# Nanobody replacements at the hemophilin interface

Target, hemophilin: MKISQLFLGLVACSTAFAYAGIDGISSNESNIKIGAAANASHPGGVAAVSVQAAGAPYNAFTGFSSLKGLAQAFAAQGTSNTNVTVGSKTFNISHIPVSAMPPSHSALGNFNFGQVGTQEVYFGEWWKAGDTPASASHTVYYAGDNTNTTVPTAGTATYTVAGINGSASNLLSGTFTANYGAGTLEGTLTGTGTAVSSLSLDGVAFNPGTAAFAGLATANGTAGVDNSGVVQGQFFGANASALAGIAQFDNVSYNTAFGGAKN

Starting nanobody, numbered sequentially along the chain: EVQLVESGGGLVQPGGSLTLSCAASGFDLSYFNAAWYRQAPGKKRELVAGISTGGSTDYMDSVKGRFTISRDNAKNSVYLQMNSLRAEDTAVYYCAAWMSGMLTLQYWGQGTLVTVSS

Predicted structure:
């Protein structure tokens, strides 16, 4: 299983939904779909999510910017929205536990998600009401606006990266190194207070000059080593100023979403 | 507990004034659009005035120039200043708040009675 087969399969026929320049992937489209939503302040739409596991009426796409507002508004009920600094980079992290919503809205489920700085680039997770991140409903996703995305064809860069794995308050973090000429992305995320304590990219690659990357990952944590990780993600913004992706594991408690800002 | 609570209703003479207040508890109202509705006996509930999260306002025609909606986010409250009151303004007044982009997420107060009578 080599870079070209994995990369082409994930890019060409993957579950990525492009609405007016929005790209993204969900680890389980029966639970969560990525798309775009209308926004009066952003003609052409914003990155958005739809809760599929609840069925209609939750099939409508809701912008991540609207979910940030929800996380801000219900802090007294247990939501949070916090800027977290990793190195010199800022990630805006939102926590929306289903317990913060009225009982009539329990089908919305639980959200933890991050924004890369102020870019329209999001990465996060979801699980259904009554479940935990260790449950089969644990779903990871990323979404972003690729309208102005360009990827260098030579040179290297580093990214400061945050990861979300079952907690909005305990992030994974680390540095990824992109070699744009070779089309490789390498690095490791580490953290405490999460099911995953370390997550390493293994053979993650992209075609030089293109945004989508794919490969494998190995994680270690509370359930030992899991080397089944499948990585999907992409670069966003001019000169690949950001990236986002997911790592999906056979052990669903290790499912991780990540986002990164170029150093 | 998440709720909206209206106050300030009462009996007032024609041409008089009242200020209605709507206080939110359990959530930050500044992220919500808000509005005042009213319902007179035997009539449908009607939108009186609305205020967006950004502070833009709109009014039904019959209250323009007489009523003013405002918000004070520091007090987690929305107000309706009612001047030059008329008998036809007699109704139960309801505060409502909703967040754009969430399916059916809205809150209503219990209502406060305004009676305009000699």
């Amino acid at each position: 299983m080599k870079i070209s087969q994995l990369f082409l399969g994930l890019v060409a026929c993957s579950t990525a939904f492009a609405y007016a320049g929005i790209d993204g992937i969900s680890s389980n489209e029966s639970n969560i779909k990525i798309g775009a939503a209308a926004n009066a302040s952003h003609p052409g739409g914003v990155a958005a999510v739809s809760v599929q596991a609840a069925g209609a009426p939750y099939n409508a796409f809701t912008g991540f910017s609207s979910l940030k507002g929800l996380a801000q508004a219900f802090a007294a009920q247990g939501t949070s929205n916090t800027n977290v600094t990793v190195g010199s980079k800022t990630f805006n992290i939102s926590h929306i536990p289903v317990s913060a919503m009225p009982p009539s809205h329990s089908a919305l489920g639980n959200f933890n998600f991050g924004q890369v700085g102020t870019q329209e680039v999001y990465f996060g997770e979801w699980w259904k009401a009554g479940d935990t991140p260790a449950s089969a409903s644990h779903t990871v996703y990323y979404a972003g606006d690729n309208t102005n995305t360009t990827v260098p064809t030579a040179g290297t860069a580093t990214y400061t990266v945050a990861g979300i794995n079952g907690s909005a308050s305990n992030l994974l973090s680390g540095t990824f190194t992109a070699n744009y000429g070779a089309g490789t992305l390498e690095g490791t995320l580490t953290g405490t207070g999460t099911a995953v304590s370390s997550l390493s990219l293994d053979g993650v690659a992209f075609n030089p000059g293109t945004a989508a990357f794919a490969g494998l990952a190995t994680a270690n944590g509370t359930a030992g080593v899991d080397n089944s990780g499948v990585v999907q993600g992409q670069f966003f913004g001019a000169n690949a100023s950001a990236l986002a992706g997911i790592a999906q594991f056979d052990n669903v408690s290790y499912n991780t979403a990540f986002g990164g800002a170029k150093n | 507990e998440v709720q909206l609570v209206e106050s300030g209703g009462g009996l007032v003479q024609p041409g008089g004034s009242l200020t209605l207040s709507c206080a939110a508890s359990g959530f930050d109202l500044s992220y919500f659009n808000a509005a005042w509705y009213r319902q007179a006996p035997g009539k449908k509930r009607e939108l009186v005035a609305g205020i967006s999260t950004g502070g833009s306002t709109d009014y039904m025609d019959s209250v323009k120039g007489r009523f003013t909606i405002s918000r004070d986010n520091a007090k987690n409250s929305v107000y309706l200043q009612m001047n030059s009151l008329r008998a036809e303004d007699t109704a139960v007044y309801y505060c409502a708040a909703w967040m754009s982009g969430m399916l059916t997420l809205q809150y209503w107060g219990q209502g406060t009675l305004v009676t305009v009578s000699s």

Every structure here is a prediction, and every outcome was computed from those models rather than measured.

## CDR1 and CDR3 along the target helix

The first mutant changed phenylalanine 27 to glutamine in CDR1, and the modelled interaction became much weaker. In the starting design, the binder's Phe27 rested against Phe74 on a target helix. With glutamine there, the nanobody could not be placed reliably, so there were no new contacts to inspect. A polar amide was probably a poor partner for that aromatic ring.

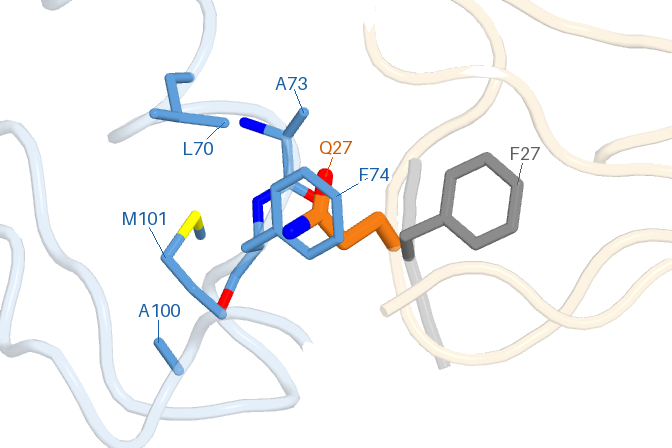
Phenylalanine 27 to glutamine is overlaid on the earlier pose, with the old side chain gray, the new one orange, and target residues including Leu70, Ala73 and Phe74 blue. The close-ups each come from a single predicted structure, whose polar contacts are dashed; only those that persist from model to model count as bonds in the text.

Changing leucine 103 to threonine and threonine 104 to arginine, both in CDR3, gave a mutant that ranked far lower than the start. Leu103 had made no consistent contact, and Thr104 had only grazed the target's His105. The mutant had no dependable binding geometry, which those sparse contacts did little to explain. Arginine may have been hard to accommodate beside His105, but the two replacements were not tested separately.

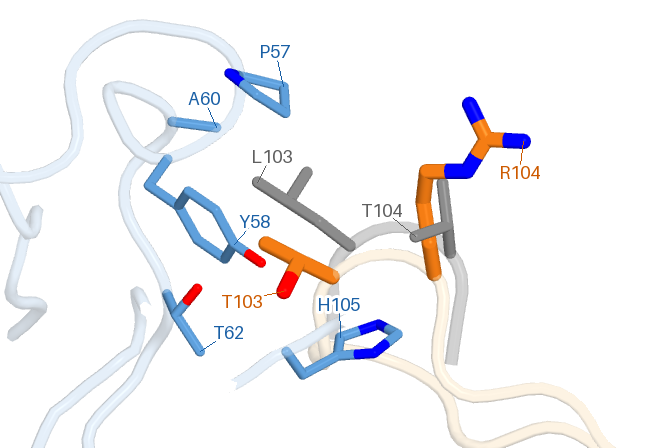
Leucine 103 to threonine and threonine 104 to arginine are overlaid on the earlier pose near target Pro57, Tyr58 and His105.

In CDR1, phenylalanine 27 to arginine together with tyrosine 31 to threonine was predicted to be strongly deleterious. The original rings had covered neighboring parts of the target helix, Phe27 at Phe74 and Tyr31 at Gln72 and Ala73. No trustworthy pose emerged without them. A charge beside Phe74 could have been costly, as could a side chain too short to cover Ala73.

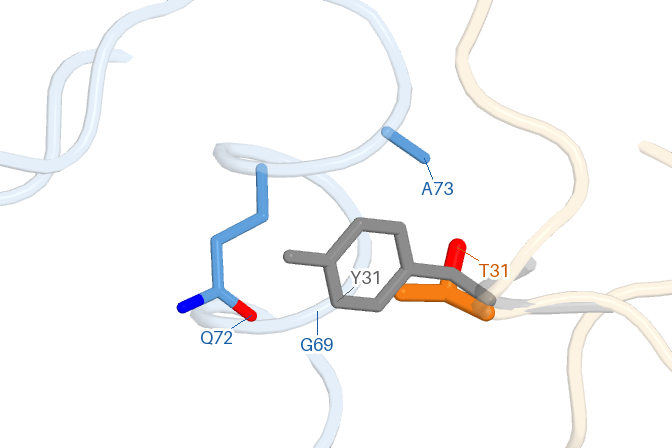
Tyrosine 31 to threonine is superimposed on the earlier pose beside target Gly69, Gln72 and Ala73.

The next mutant paired tyrosine 31 to arginine with serine 100 to lysine, and it was predicted to destabilize the complex greatly. It gave up the ring that lay on the target's Gln72 and Ala73, along with a CDR3 serine that just reached target Ser66. Its own placement was uncertain. Two long, positively charged side chains may have suited this stretch of helix poorly, particularly with the target's Lys68 nearby.

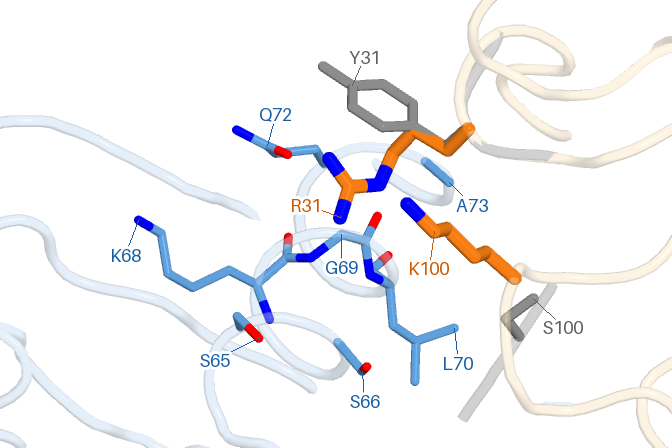
Tyrosine 31 to arginine and serine 100 to lysine are laid onto the earlier pose near target Ser66, Lys68, Gln72 and Ala73.

Combining tyrosine 31 to arginine with methionine 99 to glutamine also ranked far below the start. Met99, in CDR3, had lain against the target's Gly69 and Leu70, next to the patch covered by the binder's Tyr31. Again the models gave no reliable arrangement. Glutamine is close to methionine in size but much more polar, so lost nonpolar packing at either position was a plausible cause.

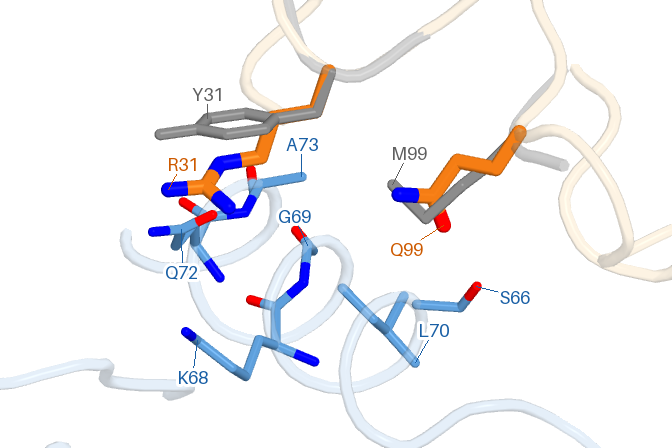
Tyrosine 31 to arginine and methionine 99 to glutamine are overlaid on the earlier pose with target Gly69, Leu70, Gln72 and Ala73.

With glycine 26 to phenylalanine as the only replacement, the modelled interaction got weaker. The backbone of Gly26, in CDR1, had formed a hydrogen bond to the target's Gln77, whereas the mutant could not be positioned with confidence. Glycine allows backbone shapes that other residues find difficult, and this bond may have depended on one of them.

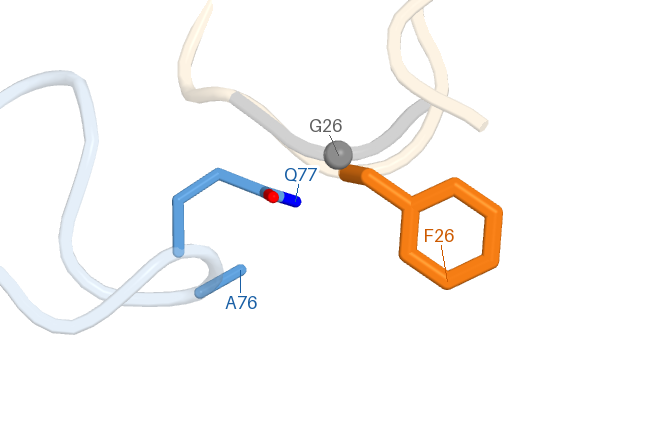
Glycine 26 to phenylalanine is superimposed on the earlier pose next to target Ala76 and Gln77.

A mutant carrying glycine 26 to valine, tyrosine 31 to tryptophan and leucine 103 to phenylalanine was predicted to be highly deleterious. It added bulk at the glycine bonded to target Gln77, at the ring lying on target Gln72 and Ala73, and at a CDR3 position with no regular partner. Crowding or strain in CDR1 was possible, but without a credible pose the cause stayed open. The starting design remained the running best.

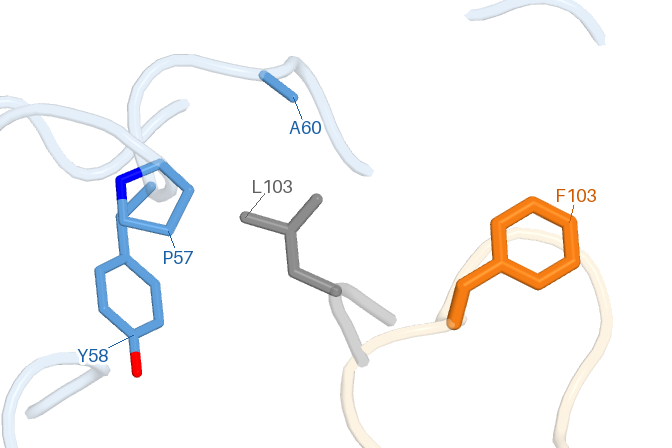
Leucine 103 to phenylalanine is laid onto the earlier pose near target Pro57, Tyr58 and Ala60.

## CDR3 and the surface around target Thr62 and His105

Serine 100 to glutamate plus tyrosine 107 to glutamate strengthened the modelled interaction, and this mutant became the running best. Glu100 brushed the target's Ser66, much as serine had. Tyr107 had leaned on target Phe74, while Glu107 made only glancing contact with Ser104 and His105 in a target loop. The nanobody also shifted, bringing its Tyr31 against target Gly69. Since neither glutamate made a substantial contact, the gain may have come from that repositioning, and it could not be assigned to either replacement.

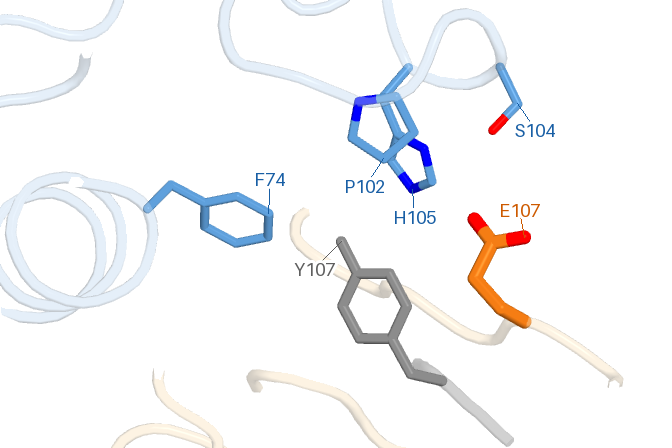
Tyrosine 107 to glutamate is shown with target Phe74, Pro102, Ser104 and His105.

On that background came serine 56 to isoleucine, glycine 101 to valine and methionine 102 to phenylalanine. Together they were predicted to stabilize the complex, and all three were carried forward. Position 56, in CDR2, had no lasting contact before or after. In CDR3, Gly101 had hardly reached target Thr62, but Val101 packed against target Leu70 and His105 and made a backbone hydrogen bond to the histidine.

Met102 had been sitting against the target's Tyr58, Thr62 and Leu108. Phe102 kept those partners, reached Leu67 and the strand residues Val49 and Val51, and added a backbone hydrogen bond to Thr62. Nearby, the binder's Leu103 settled onto target Pro57 and Tyr58, and its Leu105 onto His105. Binder Phe32 and Met99 lost their hold on target Ala73 and Gly69, respectively. Fuller occupation of a largely hydrophobic pocket seemed the likeliest explanation, although no replacement was isolated.

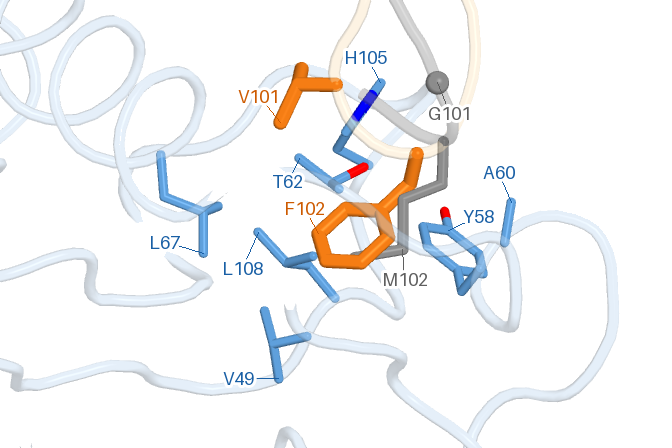
Glycine 101 to valine and methionine 102 to phenylalanine appear among target Val49, Tyr58, Thr62, Leu67, His105 and Leu108.

Methionine 99 to leucine, valine 101 to leucine and leucine 103 to glycine, made together, ranked lower than the new running best. Leu99 only skimmed target Leu70, where methionine had packed. Leu101 kept the backbone bond to target His105 and lay against Thr62, Ser66, Leu67 and Leu70. Gly103 traded packing on target Pro57, Tyr58 and His105 for a faint touch on Pro57. The wider reach at position 101 thus came with thinner packing on both sides, and the contacts alone did not identify the cause.

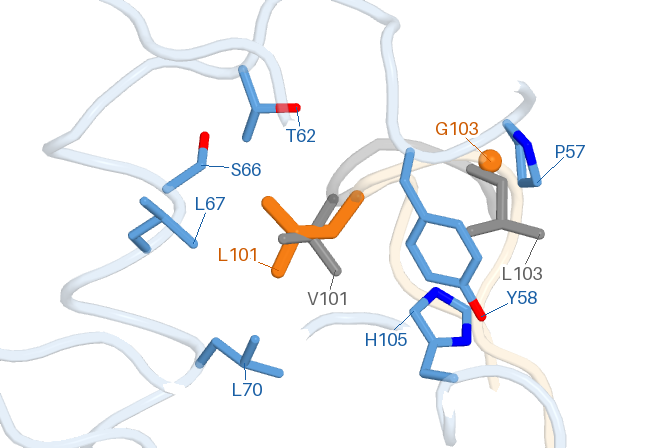
Valine 101 to leucine and leucine 103 to glycine are drawn with target Pro57, Tyr58, Thr62, Leu67, Leu70 and His105.

Leucine 103 to glycine on its own was predicted to be beneficial and joined the running best. The leucine's packing on target Pro57, Tyr58 and His105 dwindled to light contact with Pro57 and His105, and binder Val101 stopped packing on His105. However, the binder's Phe102 gained a backbone hydrogen bond to His105 and reached target Phe111. A more flexible neighbor may have let that ring seat better. The result also traced the previous mutant's decline to the leucine at 99, the leucine at 101, or both.

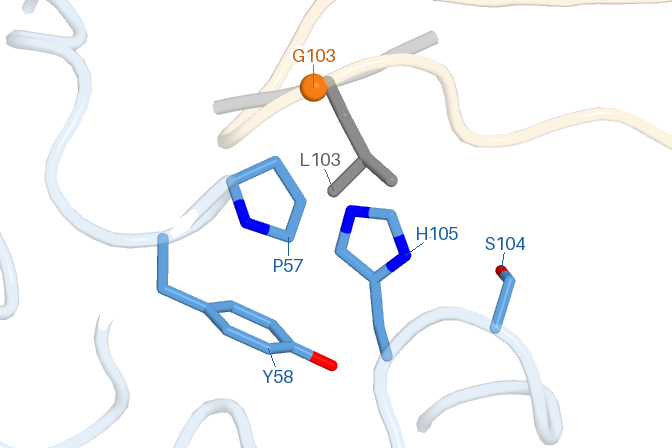
Leucine 103 to glycine is shown beside target Pro57, Tyr58, Ser104 and His105.

## The CDR1 patch and the pocket around binder residue 102

The modelled interaction became far weaker than in the running best when glycine 26 to tyrosine, phenylalanine 27 to isoleucine and tyrosine 31 to aspartate were combined. Tyr26 lacked the backbone bond to target Gln77 and merely brushed Ala73, Ala76 and Gln77. Ile27 still met target Phe74. Asp31 stayed against target Gly69 and Ala73 but lost the packing and hydrogen bond that Tyr31 by then made with Gln72. The pose moved as well, taking the framework residue Val2 off Gln77. These losses suggested positions 26 and 31 more than 27, without proving it.

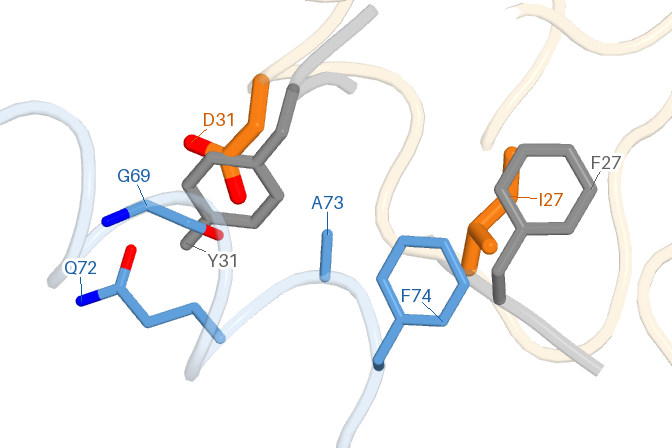
Tyrosine 31 to aspartate and phenylalanine 27 to isoleucine are shown against target Gly69, Gln72, Ala73 and Phe74.

Another mutant, with glycine 26 to lysine, phenylalanine 27 to methionine and phenylalanine 102 to tyrosine, was predicted to destabilize the complex. Lys26 lay against target Gln77 without the backbone bond, and Met27 maintained contact with Phe74. Binder Phe32 gained target Ala73, while binder Tyr31 lost Gly69.

In the target's pocket, Tyr102 hydrogen-bonded to the backbone of Val49 and picked up Ala60. It no longer packed on Val49, Leu67 or Phe111, and its backbone bond to Thr62 was gone. Satisfying the hydroxyl may have displaced the ring, though the CDR1 replacements could also have been responsible.

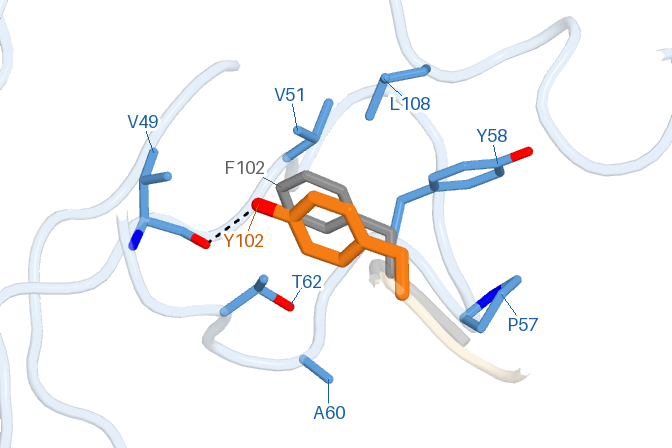
Phenylalanine 102 to tyrosine is drawn among target Val49, Val51, Tyr58, Ala60, Thr62 and Leu108.

The single replacement of phenylalanine 102 to tryptophan ranked far lower than the running best. Trp102 retained all of phenylalanine's packing partners and its backbone bond to target Thr62. It added hydrogen bonds to Thr62 and to the backbones of Tyr58 and Ala60, but lost the backbone bond to His105. These contacts did not readily explain so large a drop. The bigger ring may have strained the pocket or pulled CDR3 out of register with His105.

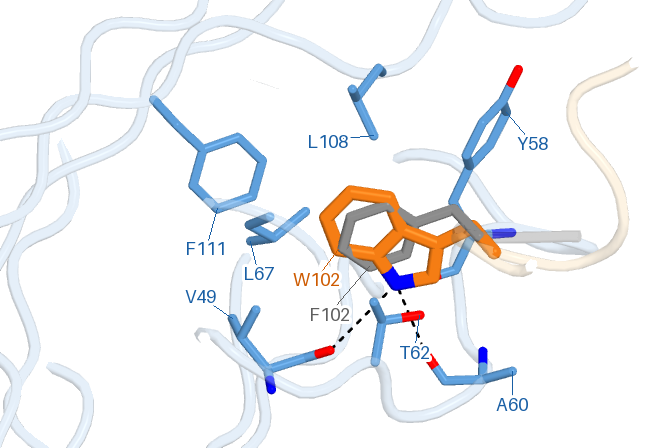
Phenylalanine 102 to tryptophan appears with target Val49, Tyr58, Ala60, Thr62, Leu67, Leu108 and Phe111.

Changing phenylalanine 27 to valine was predicted to be roughly neutral, and the running best kept its phenylalanine. Val27 preserved the contact with target Phe74 and also lay against Ala73. Set beside the glutamine result, this suggested that nonpolar character mattered more here than an aromatic ring, although the two were tested in different backgrounds.

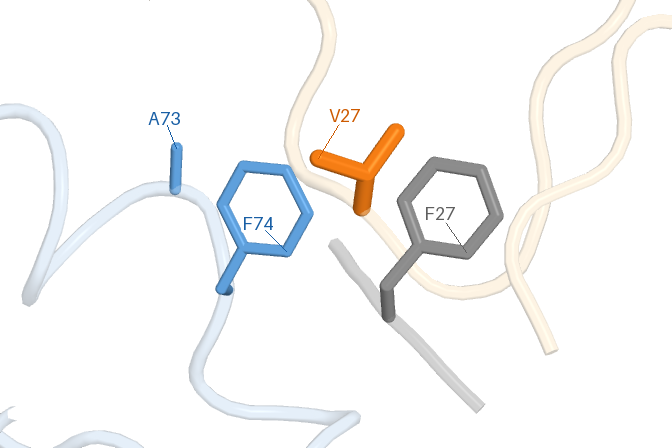
Phenylalanine 27 to valine is shown next to target Ala73 and Phe74.

## The interface as a whole

The best design overall ranked far higher than the start. It carried serine 56 to isoleucine, serine 100 to glutamate, glycine 101 to valine, methionine 102 to phenylalanine, leucine 103 to glycine and tyrosine 107 to glutamate, and its interface was predicted with confidence.

Final nanobody: EVQLVESGGGLVQPGGSLTLSCAASGFDLSYFNAAWYRQAPGKKRELVAGISTGGITDYMDSVKGRFTISRDNAKNSVYLQMNSLRAEDTAVYYCAAWMEVFGTLQEWGQGTLVTVSS

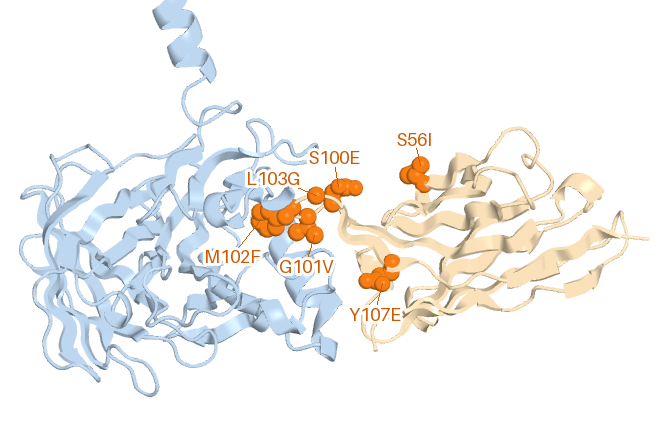
The whole final complex is shown with hemophilin pale blue, the nanobody pale orange, and side chains that differ from the start as orange spheres.

The predictions favored a binder that covered the target helix from Gly69 to Gln77 while filling the adjacent hydrophobic pocket. Along the helix, that meant glycine at binder position 26 for the backbone bond to Gln77, a nonpolar residue such as phenylalanine or valine at 27, and tyrosine at 31, though that tyrosine was only ever replaced alongside other residues. The binder's Val2, Phe32 and Leu105 also gathered around target Phe74, and its Asp28 bonded backbone to backbone with Ala73, but none of these was varied.

In CDR3, the models preferred phenylalanine at 102, with its ring in the pocket and its backbone bonded to target Thr62 and His105. They favored Met99 and Val101 against target Leu70, and glycine at 103. The glutamates at 100 and 107 were supported only as a pair, and Ile56 had no evident role.

The predictions argued against a side chain at 26, a polar or charged residue at 27, and leucines at both 99 and 101. They also disfavored tryptophan at 102 and, less certainly, tyrosine at 102 and arginine at 104. In the pocket, they favored a well-fitting nonpolar ring over a larger one that offered extra hydrogen bonds.